# Reshaping a nanobody against a HicB family protein

The target is a HicB family protein from Alphaproteobacteria.

Target sequence: MIFEFGNEAMDLREYKGHSAVIEFDDEDEIFVGHVAGVTDLVGFHAKTVTGLETAFHEAVDDYLRILAKAAG

Starting nanobody, numbered sequentially along its chain: QVQLQESGGGLVQAGGSLRLSCAASGNSISRYMMGWYRQAPGKEREFVAGIFGGSTNYADSVKGRFTISRDNAKNTVYLQMNSLKPEDTAVYYCAAVPYGSSKHYWGQGTQVTVSS

A model of the two together, with the target as the first chain:
């Protein structure tokens, strides 16, 4: 998936089989995102592109830990 | 800190419809991922629907029957429930989750009972 900010294309690659949907919040000047297609509210935010990828990976990892704990 | 108040639950016959509302205060719903969960007696709370900016997601058991929406001006999230089945009987909870958090802020819940 590619999203654009200004005249630049950004592409957050899938992580552990999950993809992200990204938006930019103009008012707070911050990226916000959520993990697509999961059965929970899983999201993240960051001020920079590098931080965004790290936050996405952490959100997926946290979600997977929660799933593993629930399964038992 | 956001506070959530659900309304619109009740008793309805199978095949009927209900619209749930979740009024938020203390912060704007635009700052949160918003969603609905439900809990039937003796079962764990389960995800029903979520809304994230312009995107939505639904549990398979409700796709095509339930629609989540929001009105930022009224700071309110809705769940339109159509073609209700007895297995939809549960307490329905509104949830708000800040982006970057797994912390769920919950409402107190509203009972939906679907009679056959």
């Amino acid at each position: 998936m590619i999203f654009e900010f200004g005249n630049e294309a950004m592409d957050l690659r899938e992580y552990k089989g999950h993809s992200a949907v990204i938006e930019f919040d103009d008012e707070d000047e911050i990226f916000v995102g959520h993990v697509a297609g999961v059965t929970d509210l899983v999201g993240f935010h960051a001020k920079t592109v590098t931080g965004l990828e790290t936050a996405f990976h952490e959100a997926v990892d946290d979600y997977l830990r929660i799933l593993a704990k629930a399964a038992g | 800190q956001v506070q959530l108040q659900e309304s619109g639950g009740g008793l309805v016959q199978a095949g009927g419809s209900l619209r749930l509302s979740c009024a938020a205060s203390g912060n704007s719903i635009s700052r949160y991922m918003m969603g609905w969960y439900r809990q039937a007696p003796g079962k764990e709370r389960e995800f029903v629907a979520g809304i994230f900016g312009g995107s939505t997601n639904y549990a398979d058991s409700v796709k095509g029957r339930f629609t989540i929406s929001r009105d930022n001006a009224k700071n309110t999230v809705y769940l339109q429930m159509n073609s209700l089945k007895p297995e939809d009987t549960a307490v329905y909870y509104c949830a708000a989750v800040p982006y970057g958090s797994s912390k769920h802020y919950w409402g107190q819940g509203t009972q939906v009972t679907v009679s056959s």

Every structure and binding outcome here is a computed prediction, with no affinity measurement behind it.

## Round 1: Gly35→Asp

The Gly35→Asp swap is predicted to reduce affinity sharply. Gly35, in the binder's CDR1, only grazes target Leu41, and the variant yields no reliable bound structure. A plausible reading is that this spot beside a hydrophobic leucine has little room for a side chain, especially a charged one. The starting nanobody remains the best design so far.

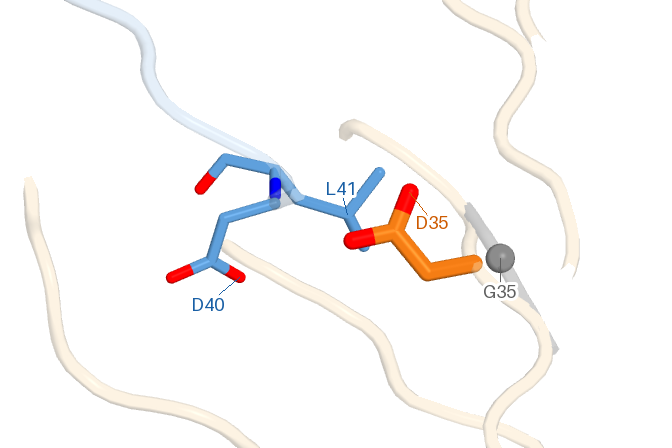
Gly35→Asp, laid onto the earlier pose near target Asp40 and Leu41, with the old residue gray, the new one orange and the target's residues blue. These views use one predicted model apiece and draw its polar contacts as dashes; the description keeps to bonds found in a majority of the models.

## Round 2: Met33→Thr and His104→Asp

Together, Met33→Thr and His104→Asp probably impair binding severely, and both are dropped. Binder Met33 in CDR1 lies against target Leu41, Val42 and Gly43, while His104 in CDR3 hydrogen-bonds to target Asp40. The variant cannot be placed with confidence. An aspartate facing Asp40 could be repelled, but neither swap is tested separately.

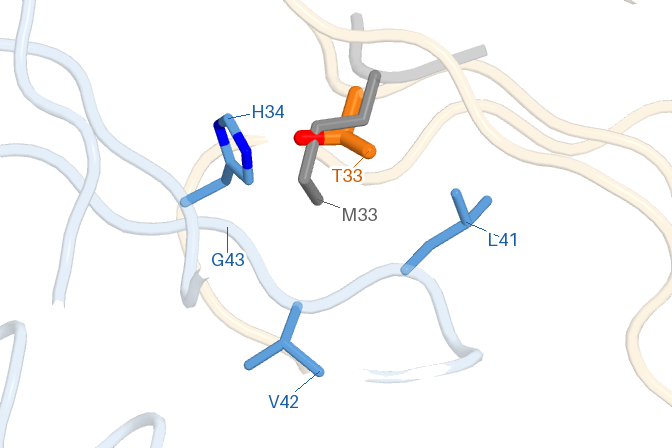
Met33→Thr beside target His34, Leu41, Val42 and Gly43.

## Round 3: Gly35→Pro and Gly100→Arg

The variant with Gly35→Pro and Gly100→Arg is expected to bind far worse and is discarded. The binder's Gly35 brushes target Leu41, and its CDR3 Gly100 brushes the target strand from Gly43 to His45. No dependable pose emerges. Proline restricts the backbone and arginine demands space, so either could be responsible.

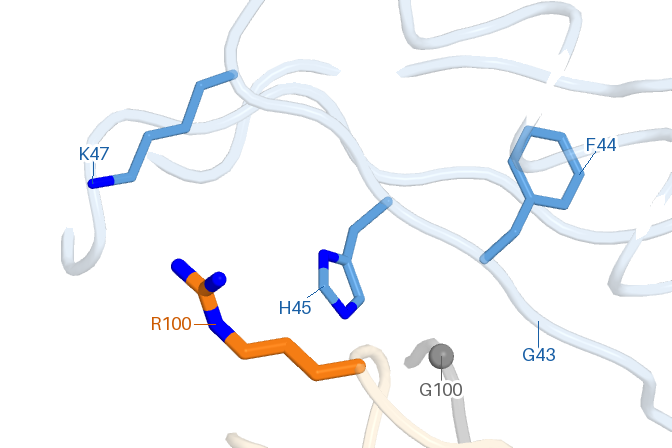
Gly100→Arg beside target Gly43, Phe44, His45 and Lys47.

## Round 4: Met34→Leu

For Met34→Leu, predicted binding is about level with the best design so far. Both residues at this CDR1 position make only glancing contact with target Leu41, so exchanging one hydrophobic side chain for another leaves the interface much as it was. Met34 stays.

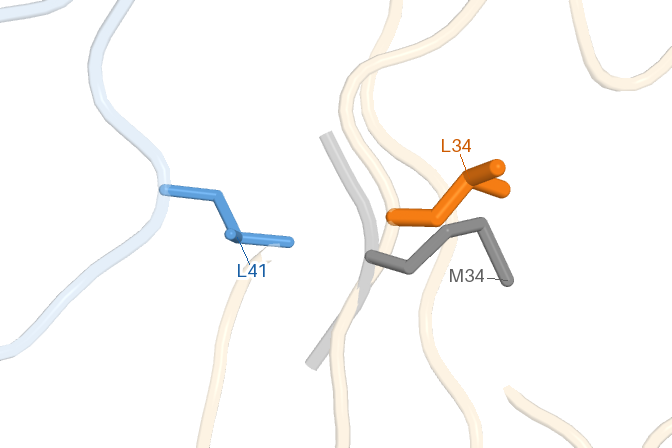
Met34→Leu near target Leu41.

## Round 5: Ser30→Arg

With Ser30→Arg, engagement with the target is predicted to intensify. Serine at this CDR1 position has no stable partner. Arginine forms salt bridges with target Asp25, Glu27 and Asp28, and also rests against Glu27. Its length and positive charge appear well matched to this acidic patch, where a strand runs into a loop. The variant becomes the best design so far.

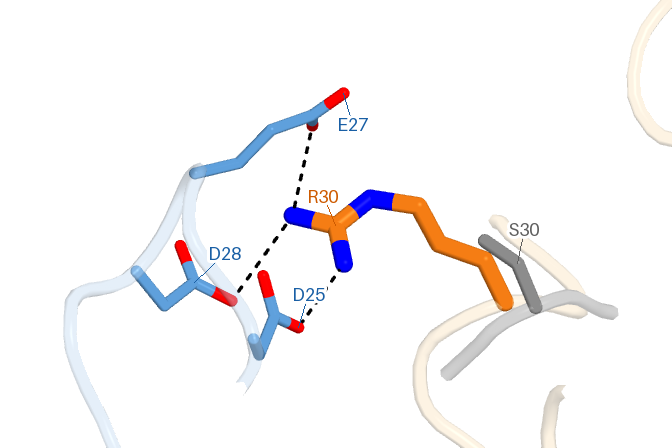
Ser30→Arg with target Asp25, Glu27 and Asp28.

## Round 6: Gly100→Tyr

The Gly100→Tyr swap lowers predicted affinity and is not kept. In the best design so far, binder Gly100 makes a backbone-to-backbone hydrogen bond with target Gly43. Tyrosine gives up that bond and leans on target His45, while the neighboring binder Tyr99 loses its packing against Gly43, Phe44 and His45. Glycine seems to let CDR3 settle close to this strand.

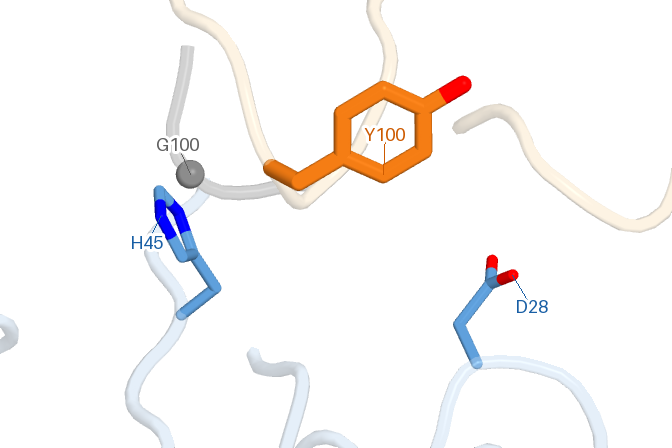
Gly100→Tyr with target Asp28 and His45, the old binder laid onto the new pose.

## Round 7: Ser55→Trp

Ser55→Trp probably makes little difference to binding. The CDR2 serine scarcely reaches target Val21, Glu23 and His34, whereas tryptophan covers all three and hydrogen-bonds to Glu23. The contacts do not explain why this larger footprint brings no gain. Ser55 is retained.

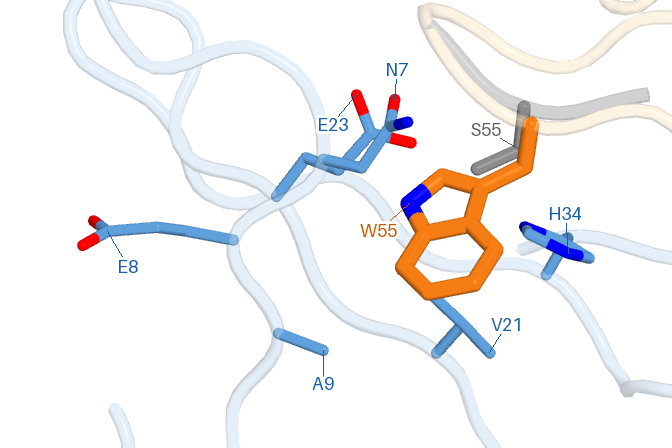
Ser55→Trp with nearby target residues, including Val21, Glu23 and His34.

## Round 8: Gly35→Met and Asn57→Ile

The variant with Gly35→Met and Asn57→Ile is predicted to bind much more weakly and is set aside. Binder Gly35 sits beside target Leu41, and Asn57 in CDR2 hydrogen-bonds to the backbone of target Val38. The variant has no trustworthy pose. Every replacement of Gly35 so far shares that result, which suggests crowding there, although isoleucine may contribute.

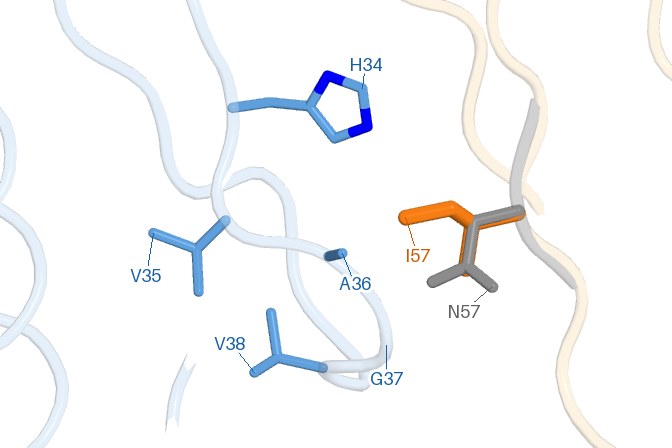
Asn57→Ile, laid onto the earlier pose beside target residues His34 to Val38.

## Round 9: Gly100→Glu

Gly100→Glu is a predicted step back from the best design so far and is dropped. Like tyrosine, glutamate trades the backbone bond with target Gly43 for contact with His45. Binder Tyr99 gains a backbone hydrogen bond to target Phe44 but again loses its packing along Gly43 to His45. Two very different side chains cause similar losses, suggesting that the trouble lies in giving up glycine's small size or flexibility.

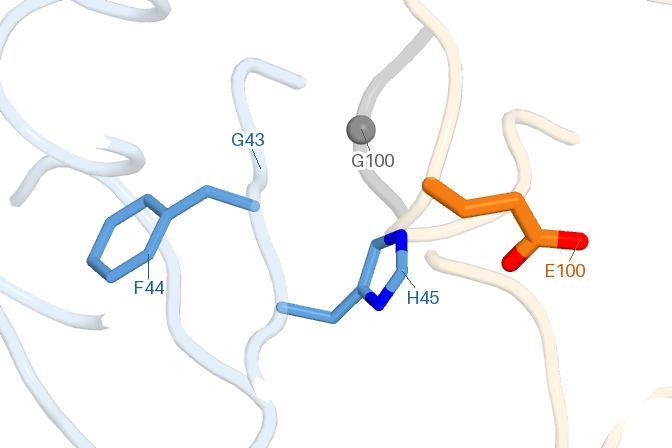
Gly100→Glu beside target Gly43, Phe44 and His45.

## Round 10: Gly53→Thr and Ser102→Thr

With Gly53→Thr and Ser102→Thr, the modelled hold on the target strengthens. In CDR2, Gly53 is only in light contact with target Glu23; threonine nestles against it and hydrogen-bonds to it through the binder's backbone. In CDR3, Thr102 packs against Ile66 on a target helix, which serine hardly reaches, plausibly thanks to its extra methyl group. The credit cannot be divided, and both swaps enter the best design so far.

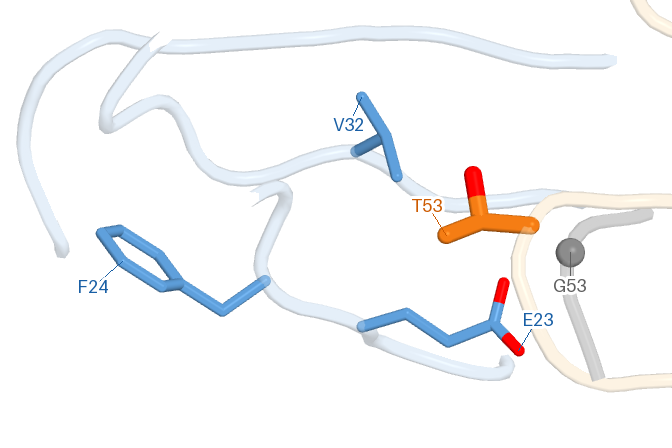
Gly53→Thr beside target Glu23, Phe24 and Val32.

## Round 11: Met33→Ala

The Met33→Ala swap is roughly neutral for predicted affinity. Alanine keeps contact with target Leu41 but no longer reaches Val42 or Gly43, and binder Tyr99 loses touch with target Gly33. New contacts may compensate: binder Phe52 meets target Gly43, Thr53 meets Asp25, and Ser55 hydrogen-bonds to His34. Methionine appears dispensable, but it stays, since removing it gains nothing.

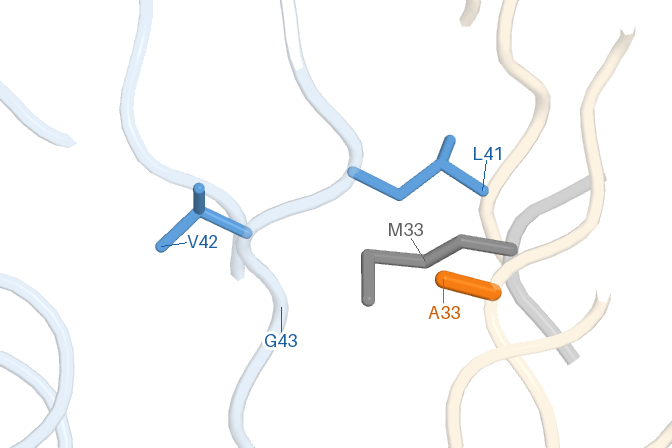
Met33→Ala beside target Leu41, Val42 and Gly43.

## Round 12: Ser55→Ala

Ser55→Ala probably leaves binding about the same. By now, binder Ser55 hydrogen-bonds to target Glu23 through both its backbone and its hydroxyl. Alanine preserves only the backbone bond, which implies that the hydroxyl adds little, perhaps because water serves the glutamate just as well. The swap is not carried forward.

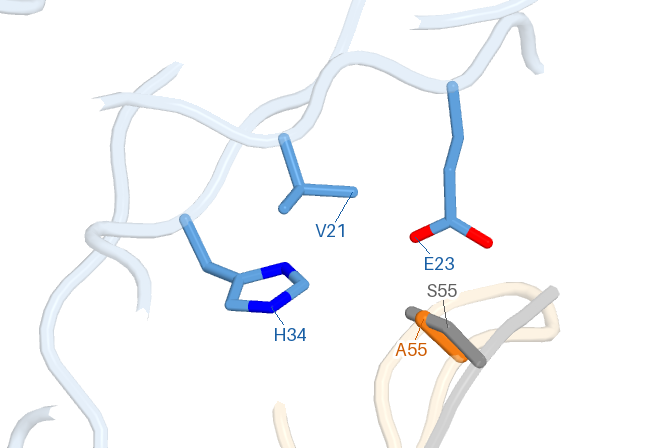
Ser55→Ala beside target Val21, Glu23 and His34.

## Round 13: Met33→Tyr and Gly54→Arg

The variant with Met33→Tyr and Gly54→Arg is expected to bind far worse and is dropped. Binder Tyr33 leaves target Leu41 and Val42, lying against Gly43 and Phe44 and hydrogen-bonding to the Phe44 backbone. Arg54 in CDR2 merely keeps glycine's backbone bond to target Glu23.

Binder Phe52 and Thr53 gain contacts, but Arg30 loses its salt bridge to target Asp25, and Tyr99 comes away from target Gly33 and Gly43. Added bulk at either position may be displacing its neighbors.

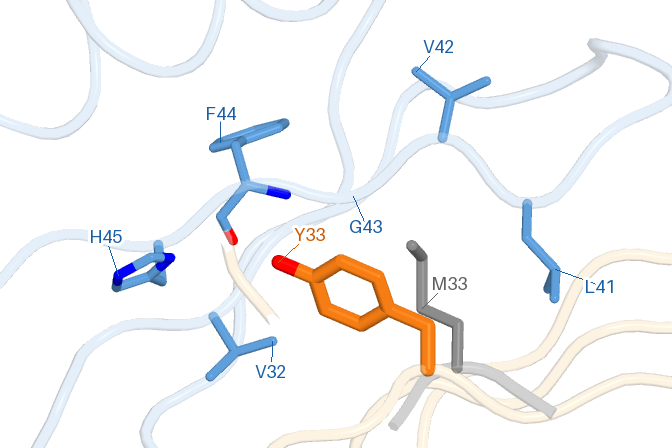
Met33→Tyr with target Val32 and the stretch from Leu41 to His45.

## Round 14: Ser55→Leu and Gly100→Ala

Ser55→Leu with Gly100→Ala falls far behind the best design so far in predicted binding, and neither is kept. Binder Leu55 touches target Val21 but forfeits serine's bonds to Glu23, while Thr53 now bonds to Glu23 through its side chain instead of its backbone. Ala100 shifts its backbone bond from target Gly43 to His45, and binder Tyr99 loses Gly43 and Phe44. This echoes the single Gly100 swaps, though leucine's share is unknown.

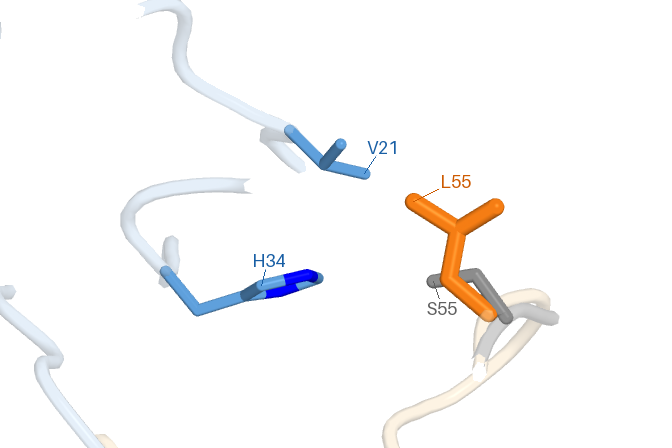
Ser55→Leu with target Val21 and His34, the old binder laid onto the new pose.

## Round 15: Asn57→Met

With Asn57→Met, engagement with the target is predicted to grow stronger. The binder exchanges a hydrogen bond to the backbone of target Val38 for packing against that same loop residue. A flexible, nonpolar side chain plausibly suits the valine better. The earlier isoleucine is nonpolar too, but it is branched and comes paired with a Gly35 swap, so it is no clean comparison. Met57 joins the best design so far.

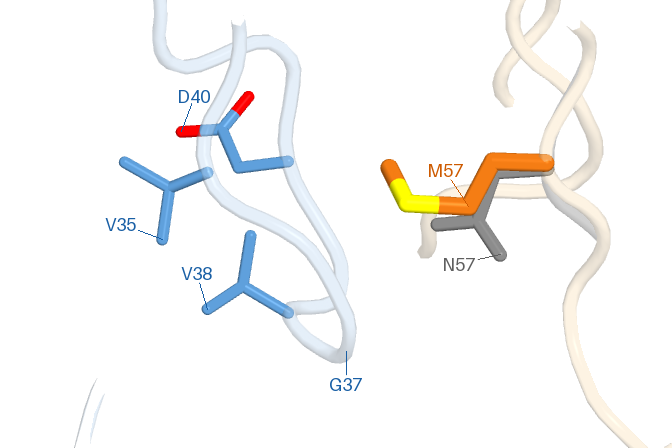
Asn57→Met with target Val35, Gly37, Val38 and Asp40.

## Round 16: Phe52→Gln and Ser55→Lys

The Phe52→Gln and Ser55→Lys swaps together cut predicted affinity steeply and are discarded. Binder Phe52 in CDR2 rests on target His34 and Leu41. Glutamine abandons Leu41, hydrogen-bonding to Val21, Glu23 and His34 and packing around Glu23, Gly33 and His34. Lys55 lies along target Val21 and Glu23, keeping only the backbone bond to the latter.

Binder Met33 and Met57 pick up target His34, but the binder-to-target contacts of Met57 with Val38, Arg30 with Asp25 and Tyr99 with Gly33 disappear. The new polar bonds may be poor compensation for lost hydrophobic cover, though the two swaps cannot be separated.

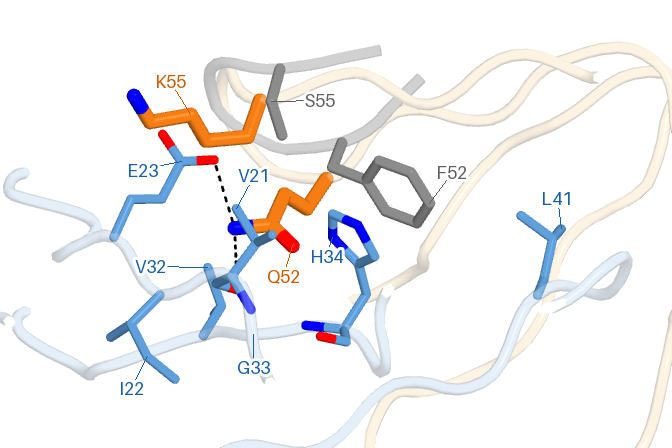
Phe52→Gln and Ser55→Lys among target residues including Val21, Glu23, His34 and Leu41.

## Round 17: Ser55→Arg and Gly100→Ser

Ser55→Arg and Gly100→Ser together probably weaken binding greatly, and both are dropped. Binder Arg55 settles on target Val21 and His34, losing serine's bonds to Glu23 and forming no salt bridge with it. Ser100 loses the backbone bond to target Gly43 and just skims His45. Binder Thr53 also loses its backbone bond to target Glu23, Met57 leaves Val38, and Tyr99 leaves His45. Both CDR2 and CDR3 seem disturbed, and either swap could contribute.

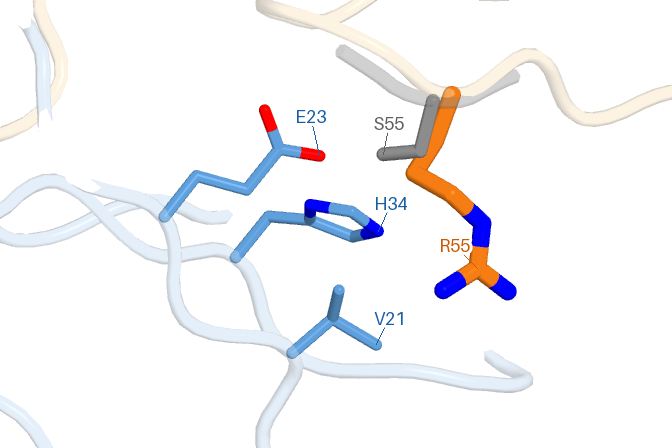
Ser55→Arg beside target Val21, Glu23 and His34.

## Round 18: Arg31→Ser

The Arg31→Ser variant shows no clear gain or loss in predicted binding. The CDR1 arginine forms a salt bridge with target Asp28, while serine finds no lasting contact. Binder Arg30 also engages Asp28, which may make this bridge redundant. Arg31 stays.

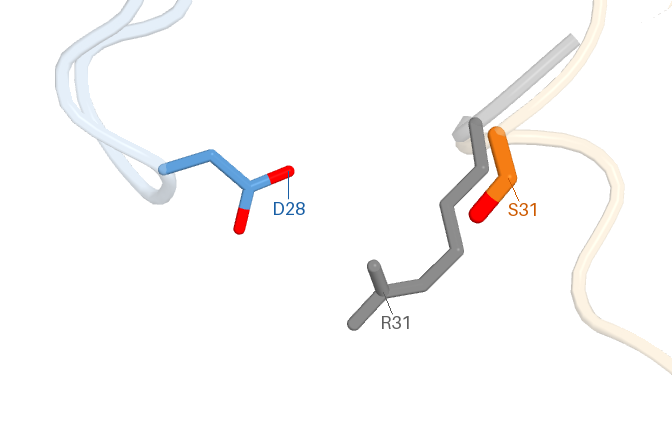
Arg31→Ser near target Asp28.

## The overall best design

The best design carries Ser30→Arg, Gly53→Thr, Asn57→Met and Ser102→Thr. It is predicted to bind far better than the starting nanobody, with a confidently modelled interface.

Final sequence: QVQLQESGGGLVQAGGSLRLSCAASGNSIRRYMMGWYRQAPGKEREFVAGIFTGSTMYADSVKGRFTISRDNAKNTVYLQMNSLKPEDTAVYYCAAVPYGSTKHYWGQGTQVTVSS

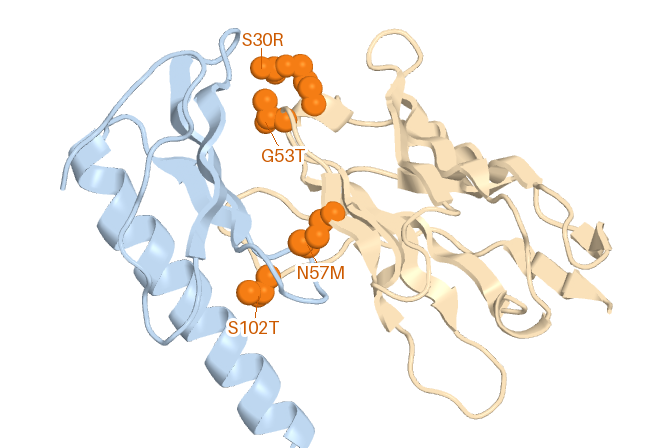
The whole final complex, with the target pale blue, the binder pale orange and the side chains that differ from the start as orange spheres.

## What this target wants from a binder

The predictions favor nonpolar and aromatic cover around target Leu41, supplied by binder Met33, Tyr37, Phe47, Phe52 and Val97, with framework Tyr37 and CDR3 His104 hydrogen-bonding to the adjacent Asp40. Binder Tyr99 spreads over target Val32, Gly33 and Gly43 to His45. Of these binder positions only 33 is varied alone, and it accepts alanine, so the importance of the rest is inferred mainly from their contacts.

Around this core, the models favor a long, positive side chain at binder position 30 for target Asp25, Glu27 and Asp28, and methionine at 57 for target Val38. Threonines at 53 and 102, facing target Glu23 and Ile66, are favored as a pair. The binder's backbone from 53 to 55 hydrogen-bonds to Glu23, while positions 31, 34 and 55 each tolerate a change without predicted gain.

The predictions argue most consistently against replacing binder Gly35 or Gly100, since every variant that does so fares worse. They also discourage, on the weaker evidence of paired swaps, an acid facing target Asp40, a polar residue at binder position 52, and bulk at 33 and 54 together. Above all, they favor additions that leave the existing contacts in place.